# Tuning a minibinder against a Myxococcota fibronectin-binding protein

The target was an outer membrane fibronectin-binding protein from Myxococcota, possibly just one domain of it: MNAAAAPVAAEAPQKIKHARLKGDHIEIDEKIQFAVNADTILSSSDSLLGEIVDTIKENPQIKKIEVQGHASSEGDPGRNKTLSDLRAKAVVAALVGRGVDAKILTAKGFGSSKPVADNNSEDGREKNRRVEFVILDPASKDAAAAPASANKQKAAGPNDTRTP

The starting design was a 78-residue minibinder: MYFVIMFRLKGGKYLLRIKEYGGPVEEVNLTYPENLSVEEVRKEVIKFLERKYPGKEVLLLSEFEETSMFVVQEKENQ

In silico complex, binder last:
Amino acid sequence: MNAAAAPVAAEAPQKIKHARLKGDHIEIDEKIQFAVNADTILSSSDSLLGEIVDTIKENPQIKKIEVQGHASSEGDPGRNKTLSDLRAKAVVAALVGRGVDAKILTAKGFGSSKPVADNNSEDGREKNRRVEFVILDPASKDAAAAPASANKQKAAGPNDTRTP
Amino acid sequence: MYFVIMFRLKGGKYLLRIKEYGGPVEEVNLTYPENLSVEEVRKEVIKFLERKYPGKEVLLLSEFEETSMFVVQEKENQ
């Protein structure tokens, strides 16, 4: 670190967030965990769900979010689509239960149609079993062109957050 | 509040899985004439849920071919 006389000690705000608004997505550093072949969300994901809720509440311009479920390709494609859809619905239920307005949420399952890893390994299948959060409203497209902090006047510097 | 998933089955049969937030799951079997559209059945299910949970509102959150999701929650108006 060229400007710092010493490394930032302990990076004081350690891993501040695992969820954040980025473009037209809520980006998450971890995946939501489910019981095997089920739509039950494991309690290990409670903290991440809370951060997703906080992200939504911090960005009241968000008017529509599609919670997208994805599954591995194990077994029948129709079952995979149903399971991924139930998982997306379970996440919607978890967010609503934590205070997110039900009217801004919808759920859609994609089954195994959009893999991000090799379905021939258990590690790849685990990566494919994921949930994504896509922002559908026009404000998210404007937010992608403008900084997430709509108060860019306060950060009047170098045209702001996009170009650190 | 309650989260309800309606599964469309054969022969005009429907299964509601009703999960109370922080509570138990209940299953309800309903049968409607086969000539009713899914949209008409959904309206009947809303009425059923309104009777089962008086004083609350029923919102449709998701419709996906063979399943629908409703939430039963507090009304905004008194």

The site on the target comprised a helical face running from Lys81 to Arg98, the nearby Ala102 and Lys103, a strand from Leu105 to Ala107, and Asp39 in a loop. The binder met it mainly with its strands. All structures and binding outcomes here were computed, not measured. Each round mutated the best design so far and was compared with it.

## Round 1: S62L

Binder Ser62, in strand 4, hydrogen-bonded to target Lys89 and to the backbone of Ala107, against which it also rested. With S62L, the binder was predicted to hold the target far more loosely.

No reliable bound arrangement emerged. Leucine lacks a hydroxyl and was probably too bulky for this polar spot.

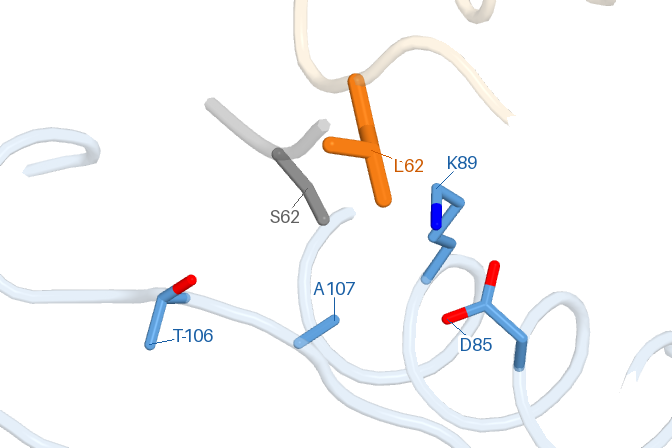
S62L overlaid on the earlier design's pose, with the old side chain gray, the new one orange, and target Asp85, Lys89, Thr106 and Ala107 blue. Here and below, any dashes link polar atoms that lie close in one sampled model; a bond that most other predictions lack is treated as absent in the text.

## Round 2: L59I

Binder Leu59, in strand 4, lay against target Lys103. After L59I, predicted affinity was about the same.

Isoleucine, equally large and nonpolar, kept that contact. The starting design remained the best so far.

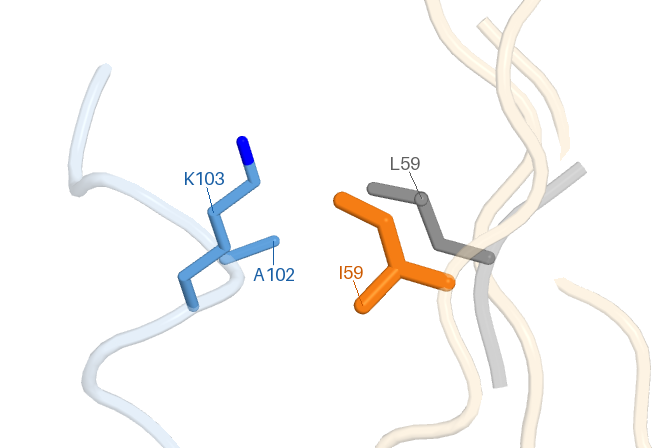
L59I beside target Ala102 and Lys103.

## Round 3: T67V

Binder Thr67, in strand 5, hydrogen-bonded to target Asp85 and Lys89. T67V was expected to lower affinity sharply.

The variant could not be placed on the target with confidence. Valine resembles threonine in shape but has a methyl in place of the hydroxyl, suggesting that hydrogen bonding mattered here.

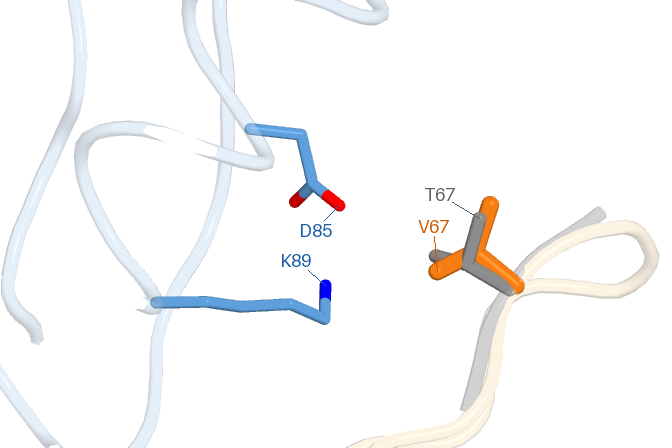
T67V overlaid on the earlier pose, near target Asp85 and Lys89.

## Round 4: F64D

Binder Phe64, in strand 4, leaned on target Lys81 and Asp85. The F64D variant was predicted to bind more avidly and became the best design so far.

Asp64 sat near the like charge of target Asp85, which does not explain the gain. Possibly the positive Lys81 nearby made this charged patch a better home for a carboxylate than for a nonpolar ring.

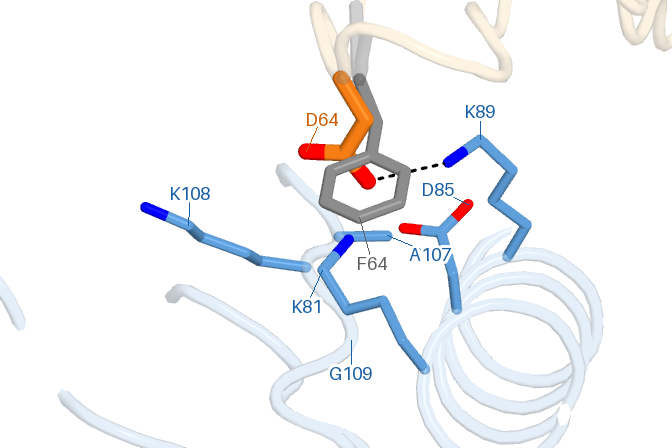
F64D with target residues including Lys81, Asp85 and Lys89.

## Round 5: L49I

Binder Leu49, in helix 1, had no lasting contact with the target. With L49I, modelled binding was far looser, so leucine stayed.

Ile49 made no steady contact either, leaving the interface without an explanation. Isoleucine branches close to the backbone and may have disturbed the helix or its packing.

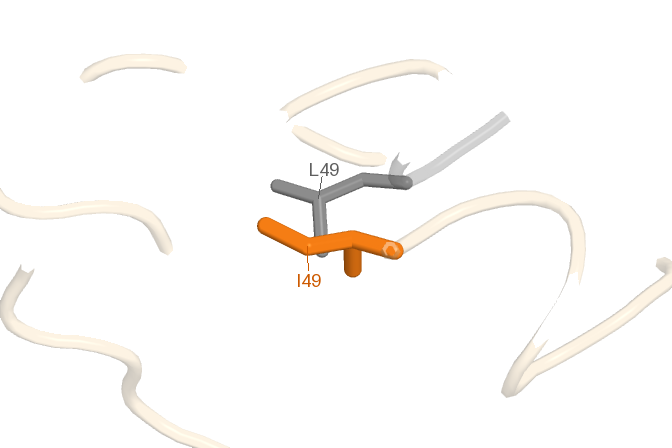
L49I, with no target residue close enough to be drawn.

## Round 6: V71Y

Binder Val71, in strand 5, only grazed target Ala102. Predicted affinity worsened with V71Y, and the mutation was dropped.

Tyr71 reached target Val96 and Ala102, but binder Met1 lost its contact with Val96. The large ring may have crowded out a useful neighbour.

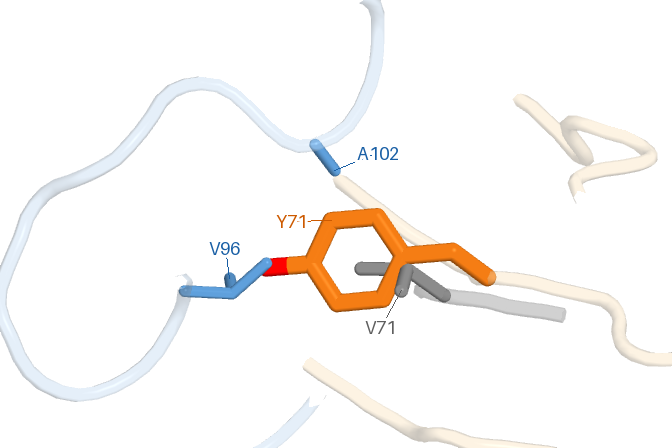
V71Y beside target Val96 and Ala102.

## Round 7: F3W

Binder Phe3, in strand 1, covered target Ala93 and Val96. F3W was expected to reduce affinity greatly and was not kept.

The modelled complex had no trustworthy pose. This nonpolar stretch of helix probably accommodated a phenyl ring but not the larger indole.

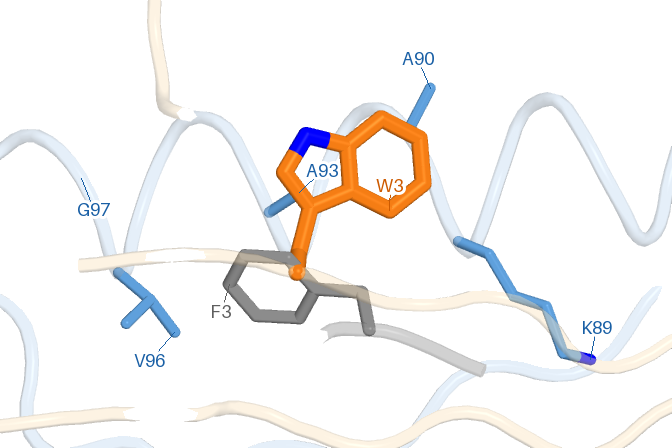
F3W with target residues including Ala93, Val96 and Gly97.

## Round 8: S68Q

Binder Ser68, in strand 5, just brushed target Lys89. The S68Q variant was predicted to bind less avidly, so serine remained.

Gln68 was equally marginal to the interface, and the contacts do not account for the decline.

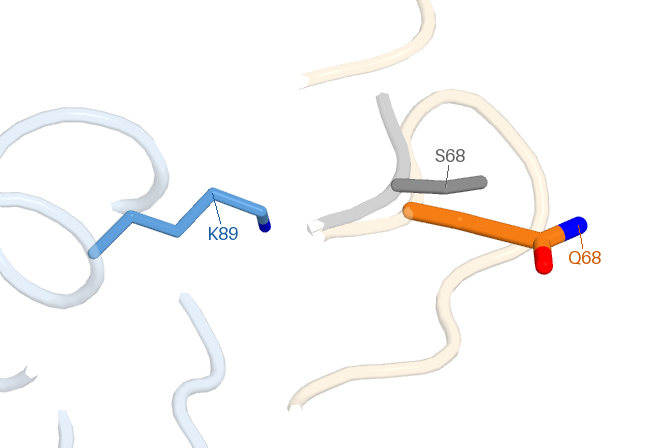
S68Q near target Lys89.

## Round 9: M1R

Binder Met1, at the chain's start, rested on target Val96. With M1R, the binder was predicted to bind more loosely, and methionine was retained.

Arg1 kept that contact and added a hydrogen bond to the Val96 backbone, but binder Tyr21 came away from target Gly97. The new bond apparently did not make up for the lost packing.

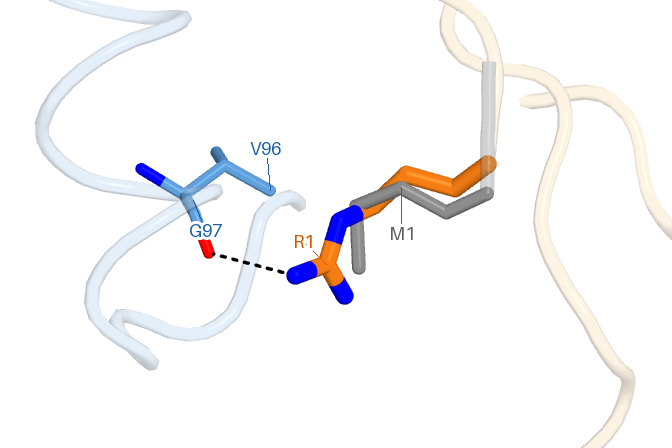
M1R beside target Val96 and Gly97.

## Round 10: M69V

Binder Met69, in strand 5, lay across target Lys89, Val92 and Ala93. Computed affinity fell steeply with M69V, which was set aside.

No convincing bound pose was found. Valine was probably too short to fill the space between the binder's sheet and the target's helix.

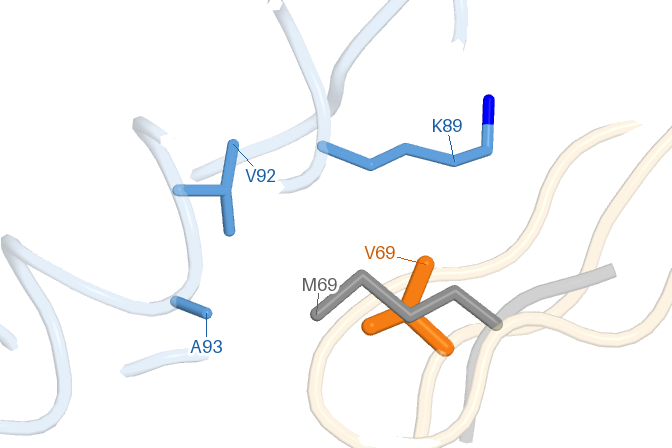
M69V facing target Lys89, Val92 and Ala93.

## Round 11: M69F

This round again replaced binder Met69, which spanned target Lys89, Val92 and Ala93. M69F was expected to raise affinity greatly, making F64D/M69F the best design so far.

Phe69 pressed against target Lys89 and Val92, though no longer Ala93. Binder Ile5 lost its contact with target Leu86, and the hydrogen bonds from binder Ser62 to target Lys89 and binder Thr67 to target Asp85 disappeared. A large, rigid ring may have filled the space well enough to outweigh these losses, consistent with the poor showing of the smaller valine.

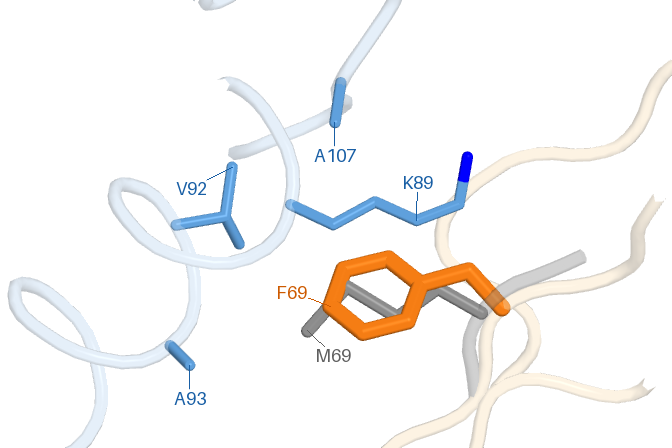
M69F with target Lys89, Val92, Ala93 and Ala107.

## Round 12: L59I

Binder Leu59 still lay against target Lys103, now in the F64D/M69F design. The L59I variant was predicted to bind less avidly and was not carried forward.

Ile59 preserved the contact, so the cause was unclear. The same mutation had been neutral in round 2, suggesting that its effect depended on the surrounding design.

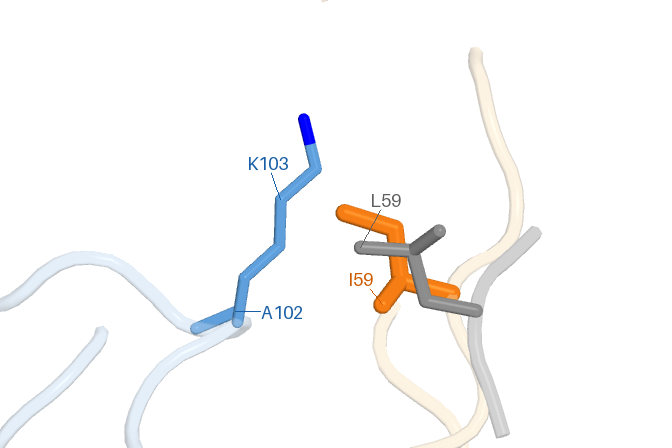
L59I near target Ala102 and Lys103.

## Round 13: Y21V

Binder Tyr21, in a loop, sat against target Gly97. With Y21V, predicted binding was much looser, so tyrosine stayed.

Val21 had no persistent contact with the target. Glycine leaves the helix backbone exposed, offering a surface that a ring could cover but valine probably could not reach.

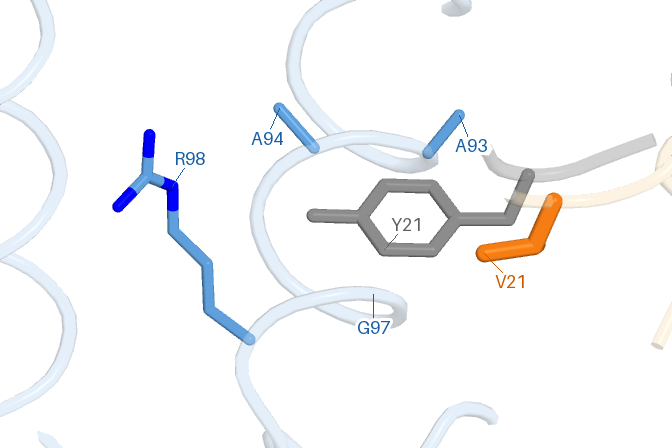
Y21V with target Ala93, Ala94, Gly97 and Arg98.

## Round 14: S62Y

Binder Ser62 still hydrogen-bonded to the backbone of target Ala107. Predicted affinity worsened markedly with S62Y, and serine was kept.

As with leucine, the bound position was uncertain. Tyrosine has a hydroxyl, but far from the backbone, so both variants suggested room for only a small side chain.

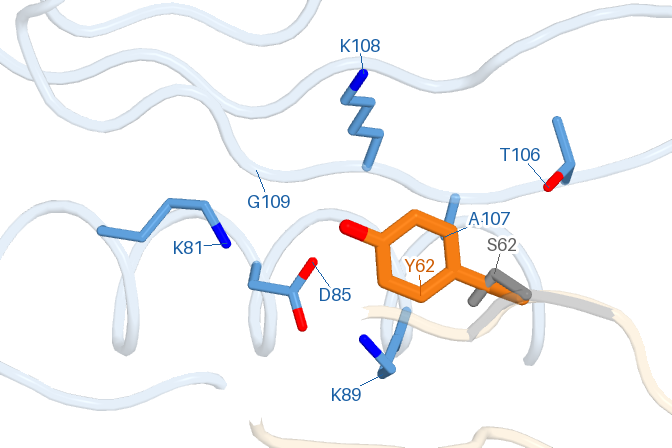
S62Y overlaid on the earlier pose, with target residues including Lys89, Thr106 and Ala107.

## Round 15: T67E

Binder Thr67 retained its hydrogen bond to target Lys89. T67E was expected to lower affinity greatly and was dropped.

Glu67 formed a salt bridge with target Lys89 but approached the negative Asp85. Binder Asp64 moved away from Asp85, and binder Glu76 lost its salt bridge to target Lys103. Repulsion and extra length may have shifted the binder; together with T67V, this pointed to a small, neutral hydrogen-bonding residue.

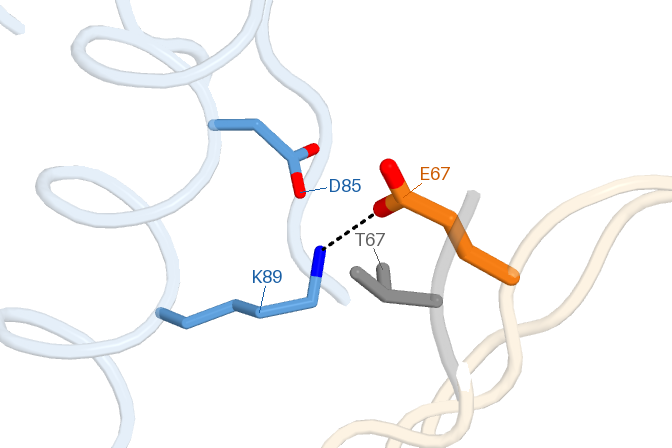
T67E beside target Asp85 and Lys89.

## Round 16: L61R

Binder Leu61, in strand 4, contacted target Ala102, while its backbone hydrogen-bonded to target Thr106. The L61R variant was predicted to bind far less avidly, so leucine remained.

Arg61 hydrogen-bonded to the backbones of target Ala102 and Lys103, and its own backbone paired with Ala107. Binder Ile5, Ser62 and Thr67 also gained contacts with target Leu86, Ala107 and Asp85, respectively. These gains do not explain the outcome, but partly burying a charge where leucine had fitted may have been costly.

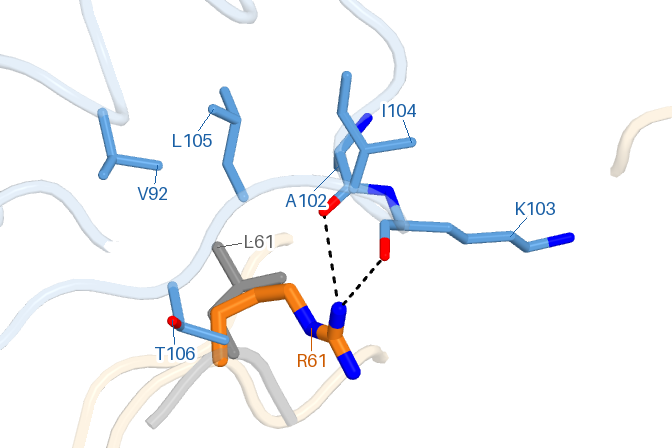
L61R with target residues including Ala102, Lys103 and Thr106.

## Round 17: I5W

Binder Ile5, in strand 1, lay against target Lys89. With I5W, modelled binding was far looser, and isoleucine was retained.

Trp5 still touched target Lys89, and binder Glu76 gained packing against target Lys103. However, binder Leu61 left target Ala102 and binder Thr67 lost its bond to Lys89. The indole probably pushed neighbouring parts of the interface out of place.

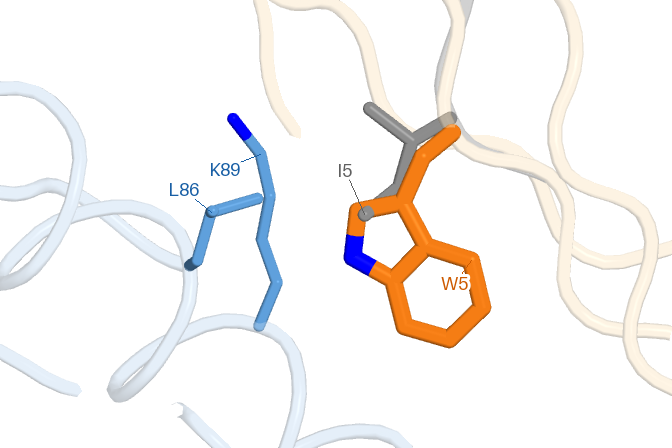
I5W beside target Leu86 and Lys89.

## The resulting design

The best design overall was F64D/M69F: MYFVIMFRLKGGKYLLRIKEYGGPVEEVNLTYPENLSVEEVRKEVIKFLERKYPGKEVLLLSEDEETSFFVVQEKENQ

It was predicted to bind far better than the start, with a confidently modelled interface. In that model, binder Asp64 formed a salt bridge with target Lys81 while remaining near Asp85.

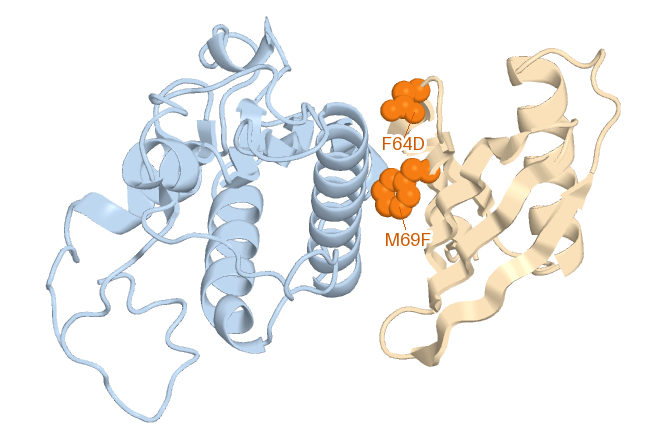
The final complex, with the target pale blue, the binder pale orange, and the side chains changed by F64D/M69F as orange spheres.

## What this target wants

The predictions favor well-fitted nonpolar side chains along the target's helix: binder Phe69 against Lys89 and Val92, Phe3 over Ala93 and Val96, Ile5 on Lys89, Met1 on Val96, and Tyr21 over Gly97. Binder Leu61 suits target Ala102, and Leu59 suits Lys103. Binder Phe7 on target Leu86 and Arg17 paired with target Asp39 persisted but were not varied.

At the polar edge, they favor small hydroxyl residues at binder positions 62 and 67, bonding to the target's Ala107 backbone and Lys89, with aspartate at 64 near target Lys81.

The predictions discourage extra bulk at binder positions 3, 5, 62 and 71, shrinking 21 or 69, and charges at 1, 61 or 67. They also favor keeping binder Leu49 and Ser68, despite little or no contact with the target.